# Reading a nanobody interface on riboflavin kinase

The surface this nanobody covers on a Dictyostelia riboflavin kinase combines helices, strands and loops, with charged side chains set among hydrophobic ones. The binder reaches it through its three variable loops, CDR1, CDR2 and CDR3. Every structure and outcome here comes from computer prediction, with no assay behind it.

Target sequence: MEIERGSFTPIEKLPLYFKGSVITGFGRGSKQLGIPTANLPVEELEEELKDIPIGVYYGWANVEGLENDNVYPMAMSIGWNPFYKNTKKTIEIHLIHHFERDFYGAELRAIGLGFIRPMCDFKTLEELVKAINDDIEYGKKCLEKPEFKKIKQDPFFINKQ

Starting nanobody: EVQLLESGGGLVQPGGSLRLSCAASGRLFLMINYAWFRQAPGKERELVSEITYDGSTNYADSVKGRFTISRDNSKNTLYLQMNSLKPEDTAVYYCNAIAYESDLWHDYWGQGTLVTVSS

The predicted pose of the binder on its target:
């Protein structure tokens, strides 16, 4: 499957700022077998998300108290939540960094910066894995742009009480 | 939607063995990871073991060497072989599946099966 990345623009509501406690069983983010993910509560963001297309996005994130609050690349999926019969969106954040320990219950902060692609379904496991890896590669390249690279230092990540 | 149904729980003496099964039905996914969790009375639910789509396994320290997780993809069934059972293994055991579809992870749980280890 050929996937065109970055073709859907512009998104006026970006950057998007999120914070919250990692609340999923996927807080097994130290696992080496899959991509670490975090789900965040989204009810507080419902108005901010209503005009944002579902899809895969890139940006920066950190986890409070881990590795001196260092900021890492992340991929972010924004999609419809089947539990609410697709009337509410959900956010999943995939930190592009290997942590040595689980961060379940930790505070995550993220800034969503740009669009990668629309949601896709895949016919084979090989295609799915390739798409995930290509998304990561694309997002990391975009984050090297000076305008995005400087956001790694945004006070949002370091202005904690 | 995936439906998970556990079976194989029951009463067993210390040092005994049980084999738990979890039948998965409904939609099939390309990337699905399974796990067993357990919850003892008055305690929080804890991860017992997991097995990923590529066959890799992981175990909680308290069960390592005694429990074995496996999956049979032709039958869409997850297993937990529990040997050398101790009273501290008494809990409700839950089957869990985490499936990736449309760029989101979906979490599914069974209703649980009770394991009691007692003289």
């Amino acid at each position: 499957m050929e996937i065109e990345r970055g073709s859907f623009t512009p998104i006026e509501k970006l950057p998007l700022y999120f914070k919250g406690s990692v609340i999923t069983g996927f807080g097994r983010g130290s696992k080496q077998l899959g991509i670490p993910t975090a789900n965040l509560p989204v009810e507080e963001l419902e108005e901010e998300l209503k005009d944002i297309p579902i899809g895969v996005y890139y940006g920066w994130a950190n986890v409070e108290g881990l590795e001196n609050d260092n900021v890492y690349p992340m991929a972010m999926s924004i999609g419809w939540n089947p539990f609410y019969k697709n009337t509410k969106k959900t956010i999943e954040i995939h930190l592009i960094h290997h942590f040595e320990r689980d961060f379940y219950g930790a505070e995550l902060r993220a800034i969503g910066l740009g669009f990668i692609r629309p949601m896709c379904d895949f016919k084979t496991l090989e295609e799915l894995v390739k798409a995930i890896n290509d998304d990561i590669e694309y997002g990391k390249k975009c984050l090297e742009k000076p305008e995005f690279k400087k956001i790694k230092q945004d006070p949002f990540f370091i202005n904690k009480q | 939607e995936v439906q998970l149904l556990e079976s194989g729980g029951g009463l067993v003496q210390p040092g005994g063995s049980l084999r738990l099964s979890c039948a998965a039905s409904g939609r099939l996914f390309l990337m699905i990871n399974y796990a067993w969790f357990r919850q003892a009375p008055g305690k929080e639910r804890e991860l017992v073991s997991e097995i990923t789509y590529d066959g890799s396994t992981n175990y909680a320290d308290s069960v390592k060497g005694r429990f074995t997780i496996s999956r049979d993809n032709s039958k869409n069934t997850l297993y937990l072989q529990m040997n050398s059972l101790k009273p501290e293994d008494t809990a409700v055991y839950y089957c869990n599946a985490i499936a990736y579809e449309s760029d989101l992870w979906h979490d599914y749980w069974g209703q649980g099966t009770l394991v009691t280890v007692s003289s």

Residues are numbered sequentially along each chain, without an antibody numbering scheme. Each design is made from, and compared with, the best design so far.

## 1. What does H106F do in CDR3?

It gives a better predicted binder. The binder's His106 rests against target Pro82, and phenylalanine keeps that contact with a less polar ring, which probably suits proline's hydrocarbon surface. Elsewhere, binder Tyr100 reaches target Phe122, while binder Met31 loses its contacts. H106F is carried forward.

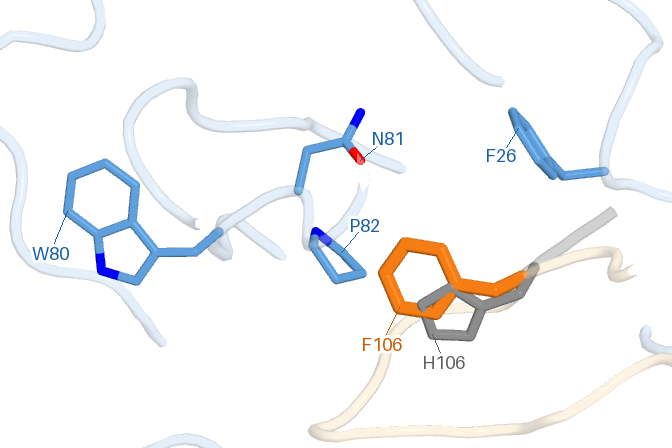
H106F near target Trp80, Asn81 and Pro82, with the old side chain gray, the new one orange and target residues blue. Throughout, dashed lines are the polar contacts of just the one model drawn; the description keeps to bonds found in a majority of the models.

## 2. How does CDR3 take I98W, L104H and W105L together?

The design is predicted to bind far worse, and no reliable pose emerges. Beforehand, binder Ile98 touches target Arg28 and Gly29, Leu104 lies across target Ser77, Gly79, Thr90 and Glu92, and Trp105 contacts target Gly29 and Glu92, among others. Added bulk, added polarity or a lost ring could each be responsible. All three substitutions are dropped.

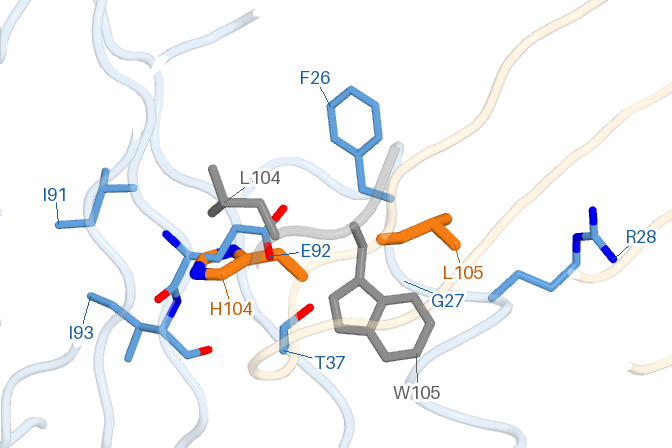
L104H and W105L, laid onto the earlier design's pose, near target Arg28, Thr37 and Glu92.

## 3. What follows from D103F in CDR3?

The calculation strongly disfavors it and cannot place the binder confidently. Binder Asp103 forms a salt bridge with target Arg117 and hydrogen bonds with Ser77 and Cys120, while touching Val56 and Met119. Phenylalanine has no polar side-chain group and is probably too large for this space. Asp103 stays.

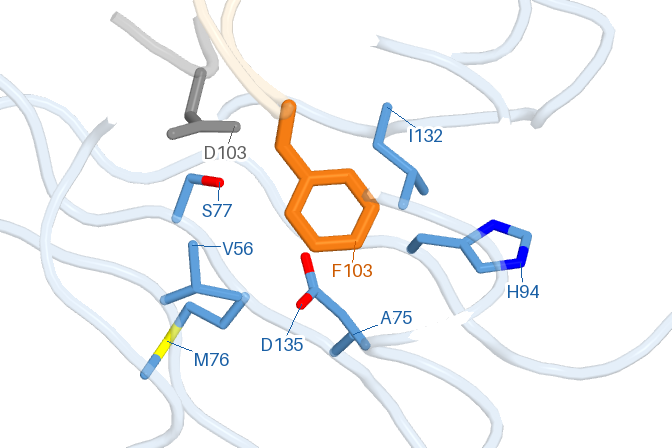
D103F among target Val56, Ser77, His94 and Ile132.

## 4. How does M31L fare in CDR1?

It is a poorer predicted binder. Binder Met31 has no persistent contact, whereas leucine meets target Leu125 and Leu128. However, binder Tyr100 leaves target Phe122, and binder Asp103 loses its backbone hydrogen bond with target Cys120. The local gain may come at CDR3's expense, and Met31 is retained.

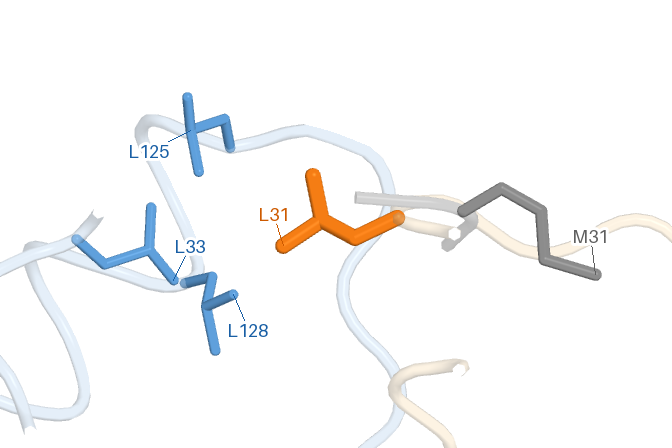
M31L beside target Leu33, Leu125 and Leu128.

## 5. What happens with N33L in CDR1 plus D103T and D107E in CDR3?

This combination is predicted to bind better. At binder position 33, leucine trades asparagine's hydrogen bonds to target Arg28 and Gln32 for packing against Arg28. Binder Thr103 gives up the Arg117 salt bridge but hydrogen-bonds to target Ser77 and touches Phe122 and Ile132, plausibly a good use of its hydroxyl and methyl groups. Binder Glu107, longer than the aspartate that had no lasting contact, forms a salt bridge with target Arg28. No one substitution can take the credit, and all three enter the best design so far.

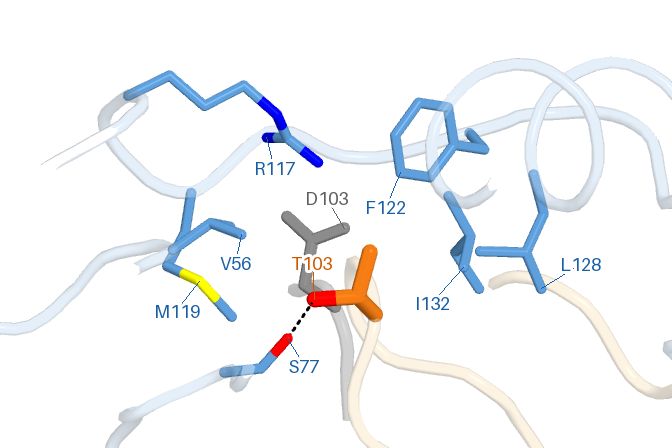
D103T among target Ser77, Arg117, Phe122 and Ile132.

## 6. What comes of I32K, Y100D and Y108F?

They are expected to reduce affinity sharply, leaving no trustworthy pose. In CDR1, the backbone of binder Ile32 hydrogen-bonds to target Gln32. In CDR3, Tyr100 lies against target Gly29, Leu33 and Leu128, and Tyr108 against target Phe83. A charged aspartate among those leucines is a plausible culprit, though it is not tested alone. None is kept.

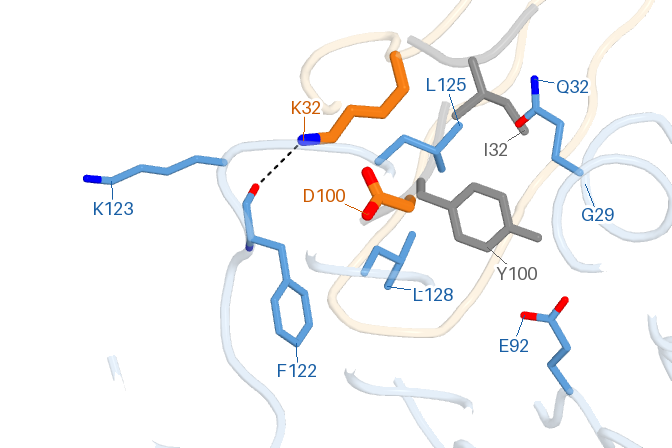
Y100D and I32K near target Gly29, Gln32, Leu125 and Leu128.

## 7. Does T52N in CDR2 change the prediction?

It is predicted to be neutral. Binder Thr52 touches target Gln32, and asparagine hydrogen-bonds to it instead. Meanwhile, the backbones of binder Ile32 and Tyr53 lose their hydrogen bonds to that glutamine, so gain and loss may cancel. Thr52 remains.

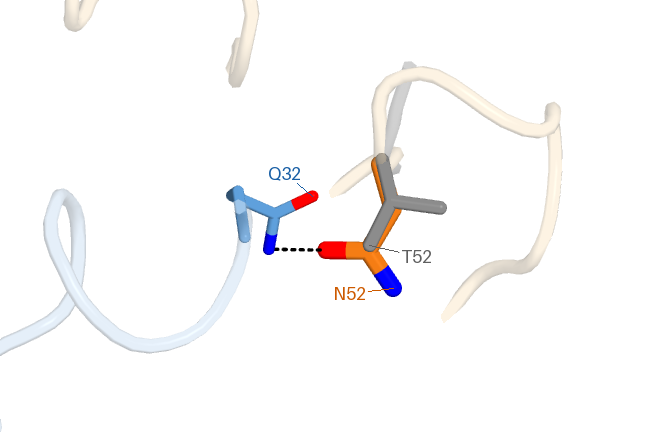
T52N next to target Gln32.

## 8. What about D54Q, also in CDR2?

Predicted binding stays about the same. Binder Asp54 only grazes target Gln32, and the longer glutamine merely brushes Gln32, Leu125 and Glu126. Charge seems to matter little at this peripheral position, and the substitution is not adopted.

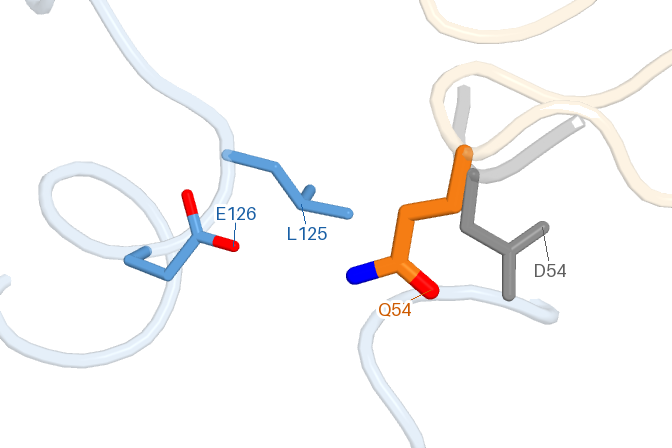
D54Q near target Leu125 and Glu126.

## 9. Where do L30D, Y100V and S102G lead?

They yield a much poorer predicted binder, with no dependable pose. Binder Leu30 in CDR1 ordinarily covers target Thr124 and Leu128. In CDR3, Tyr100 also meets Leu128, and Ser102 contacts target Met119, Cys120 and Asp121. Charging one hydrophobic side chain and shrinking another could spoil the packing around Leu128, but the individual effects cannot be separated here. The design is set aside.

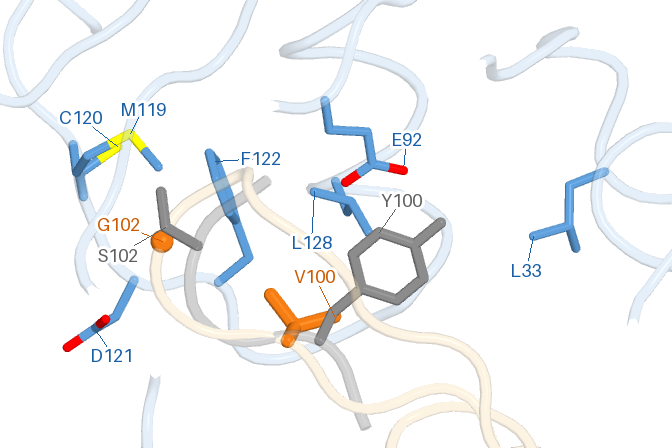
S102G and Y100V near target Leu33, Cys120, Asp121 and Leu128.

## 10. How does F106I compare in CDR3?

It is predicted to be strongly deleterious. In the best design so far, binder Phe106 spreads across target Asn81, Pro82, Phe83 and Thr90, while isoleucine reaches only Pro82. Hydrogen bonds to target Gly29 and Gln32 also disappear. Both side chains are hydrophobic, so the flat ring's shape probably matters. Phe106 stays.

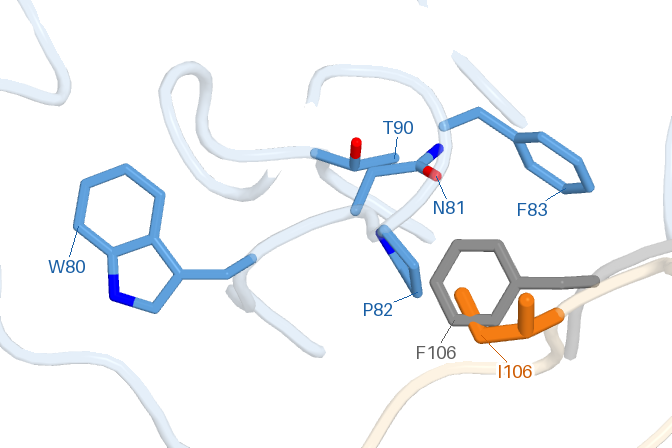
F106I against target Asn81, Pro82, Phe83 and Thr90.

## 11. What is the effect of F29E in CDR1?

The calculation has no real preference. Binder Phe29 has no stable contact in this pose, and glutamate only skims target Lys123 and Leu125, forming no salt bridge. Neighboring contacts shuffle without apparent net benefit, so Phe29 is retained.

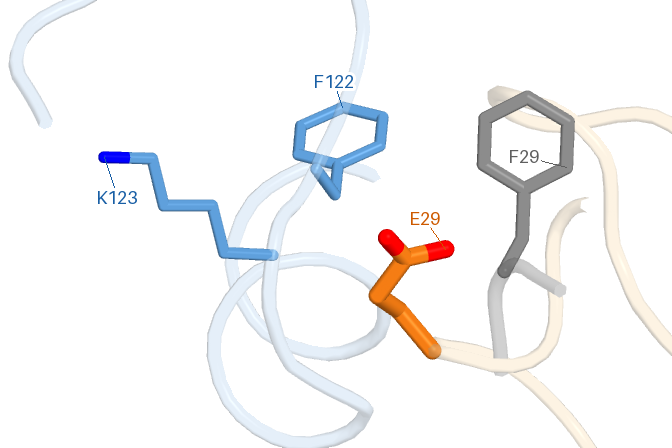
F29E near target Phe122 and Lys123, with the old binder laid onto the new pose.

## 12. How do F29M, E50S and L104N work together?

The design is predicted to bind much worse, and its placement is uncertain. Binder Phe29 has little contact to lose. However, Glu50 in CDR2 forms a salt bridge with target Arg28 that serine cannot make, and polar asparagine replaces Leu104 where CDR3 lies across the target's strands. Either could explain the decline. All three are discarded.

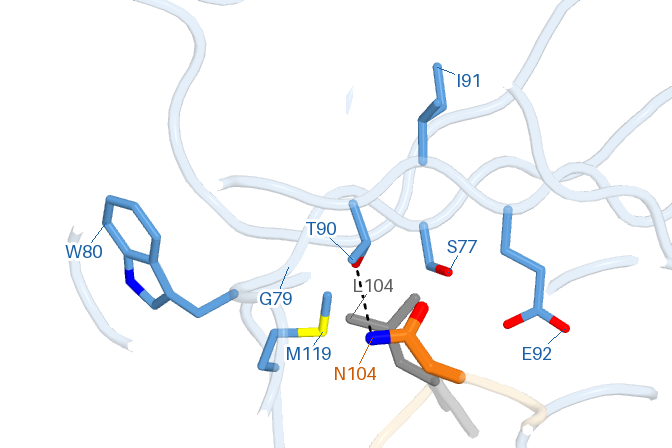
L104N over target Ser77, Gly79, Thr90 and Glu92.

## 13. What does S102G do on its own?

This CDR3 substitution is expected to enhance affinity. Binder Gly102 keeps the backbone hydrogen bond to target Asp121, but lacks serine's contacts with Met119 and Cys120. The contacts do not explain the gain, although glycine may let the loop turn with less strain. This suggests that the other substitutions drove the loss in design 9. S102G joins the best design so far.

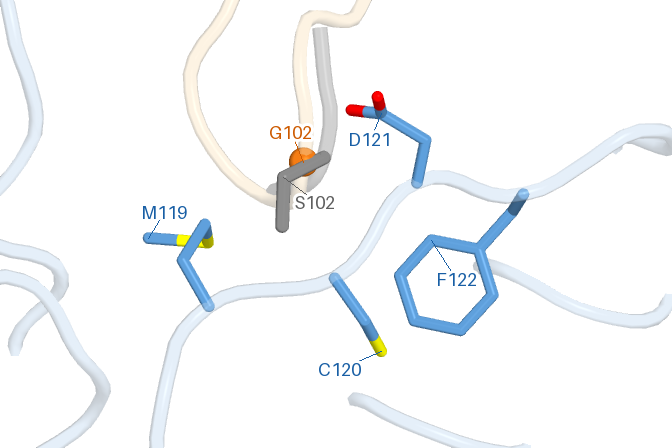
S102G beside target Met119, Cys120 and Asp121.

## 14. How is Y108P received at the end of CDR3?

It is disfavored by the calculation. Like binder Tyr108, proline touches target Phe83, and the binder's N-terminus gains contacts nearby. Yet binder Ile98 loses target Arg28, and Trp105 loses target Gly29. Proline's constrained backbone may shift the loop. Tyr108 is kept.

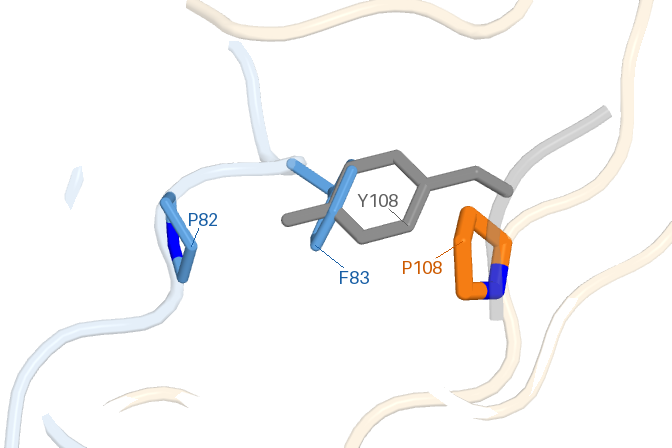
Y108P beside target Pro82 and Phe83.

## 15. What results from Y53T in CDR2?

The design is a poorer predicted binder. Binder Tyr53 rests on target Leu125 and hydrogen-bonds to its backbone, whereas threonine makes no lasting contact. Although both carry a hydroxyl, threonine presumably lacks the reach. Tyr53 stays.

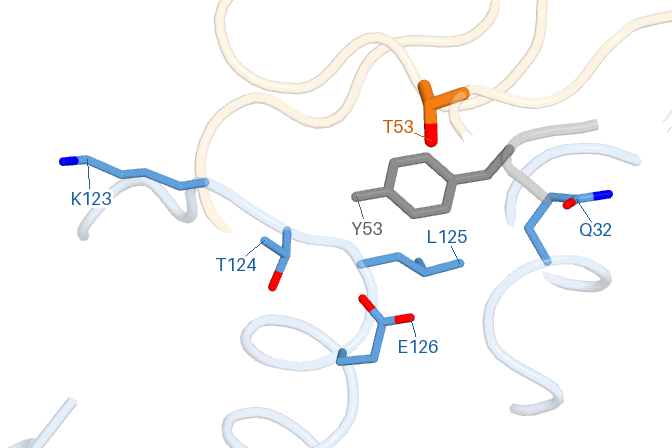
Y53T near target Gln32, Thr124 and Leu125.

## 16. What do I98E, E101R and W105L do to CDR3?

Together they are predicted to be neutral. Binder Glu98 turns isoleucine's packing into a salt bridge with target Arg28 and hydrogen bonds to the Arg28 and Gly29 backbone, but binder Glu107 loses its own bridge to Arg28. Binder position 101 hardly contacts the target with either charge. Binder Leu105 loses tryptophan's side-chain hydrogen bond to target Glu92, keeps the backbone one, and touches Gly27, Gly29 and Ser30.

Leucine is thus tolerated in this company, which tentatively points to I98W or L104H as the trouble in design 2. The best design so far is unchanged.

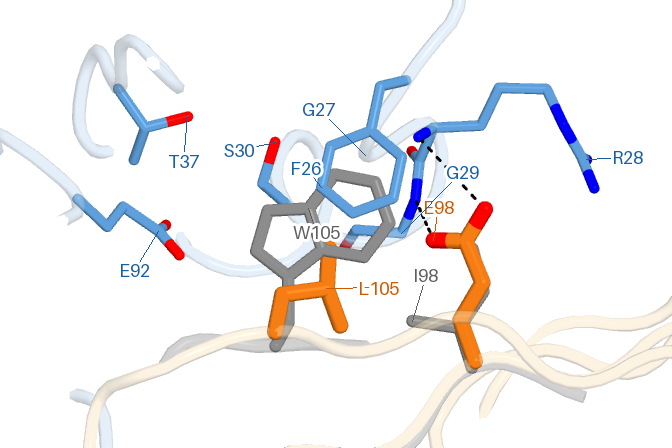
W105L and I98E near target Gly27, Arg28, Gly29 and Glu92.

## 17. Does I32V make a difference in CDR1?

The design is predicted to bind about equally well. Binder Ile32 touches target Gly29 and Gln32, and the shorter valine keeps only Gln32. The extra carbon apparently contributes little, and the substitution is not taken up.

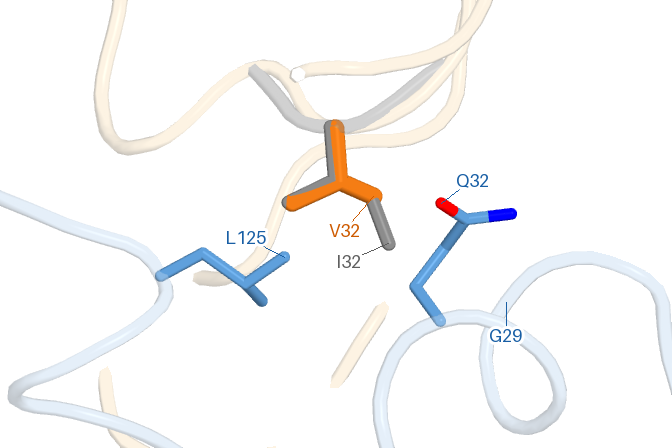
I32V near target Gly29 and Gln32.

## 18. What happens with Y100L in CDR3?

It is expected to reduce affinity greatly, and no convincing pose remains. Binder Tyr100 spans target Gly29, Leu33 and Leu128. Leucine is hydrophobic too, so the ring's size and shape, or its hydroxyl, are probably needed. This fits the losses in the designs containing Y100D and Y100V. Tyr100 stays.

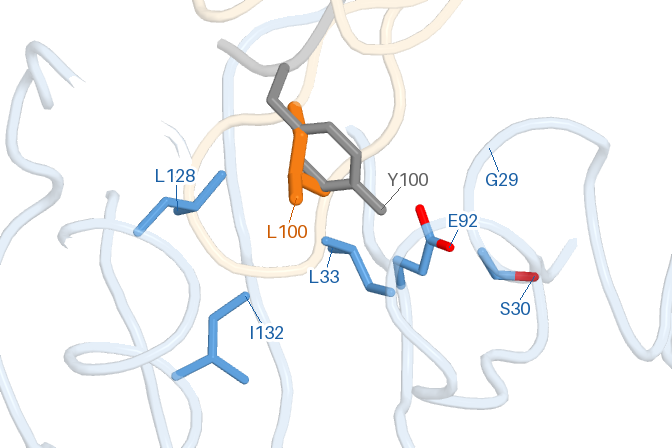
Y100L among target Gly29, Leu33, Leu128 and Ile132.

## What this target wants from a binder

The best design overall is design 13, which carries N33L, S102G, D103T, H106F and D107E. It has a confidently modelled interface and is predicted to bind far better than the starting nanobody.

Final sequence: EVQLLESGGGLVQPGGSLRLSCAASGRLFLMILYAWFRQAPGKERELVSEITYDGSTNYADSVKGRFTISRDNSKNTLYLQMNSLKPEDTAVYYCNAIAYEGTLWFEYWGQGTLVTVSS

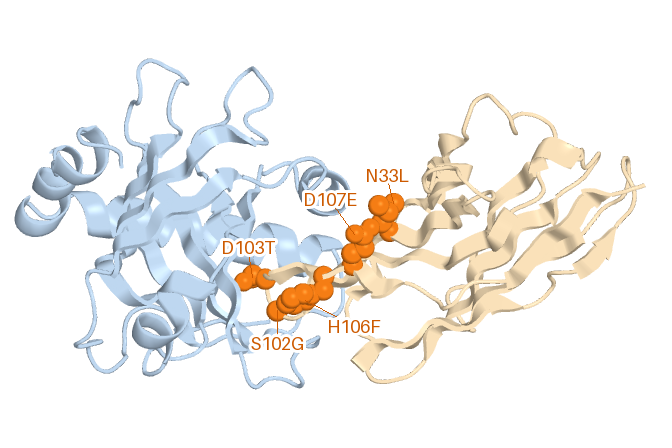
The final complex, with the target pale blue, the binder pale orange and side chains that differ from the start shown as orange spheres.

The predictions favor aromatic side chains at three binder positions: Tyr100 against target Leu33 and Leu128, Phe106 over target Pro82 and Phe83, and Tyr53 at target Leu125. They also favor glycine at binder position 102 and a compact residue at 103, where threonine meets target Ser77 and nearby hydrophobic side chains.

With less certainty, because these positions change only in groups, the predictions favor binder Leu30 at target Leu128, Leu104 across the strands, and Leu33, Glu50 and Glu107 around target Arg28. Binder positions 29, 32, 52 and 54 accept the single substitutions tried there with little predicted change.

The calculations argue against replacing the three rings with smaller non-aromatic side chains, and against phenylalanine at binder position 103, proline at 108 or leucine at 31. They also suggest judging each new contact by what the rest of the interface gives up for it.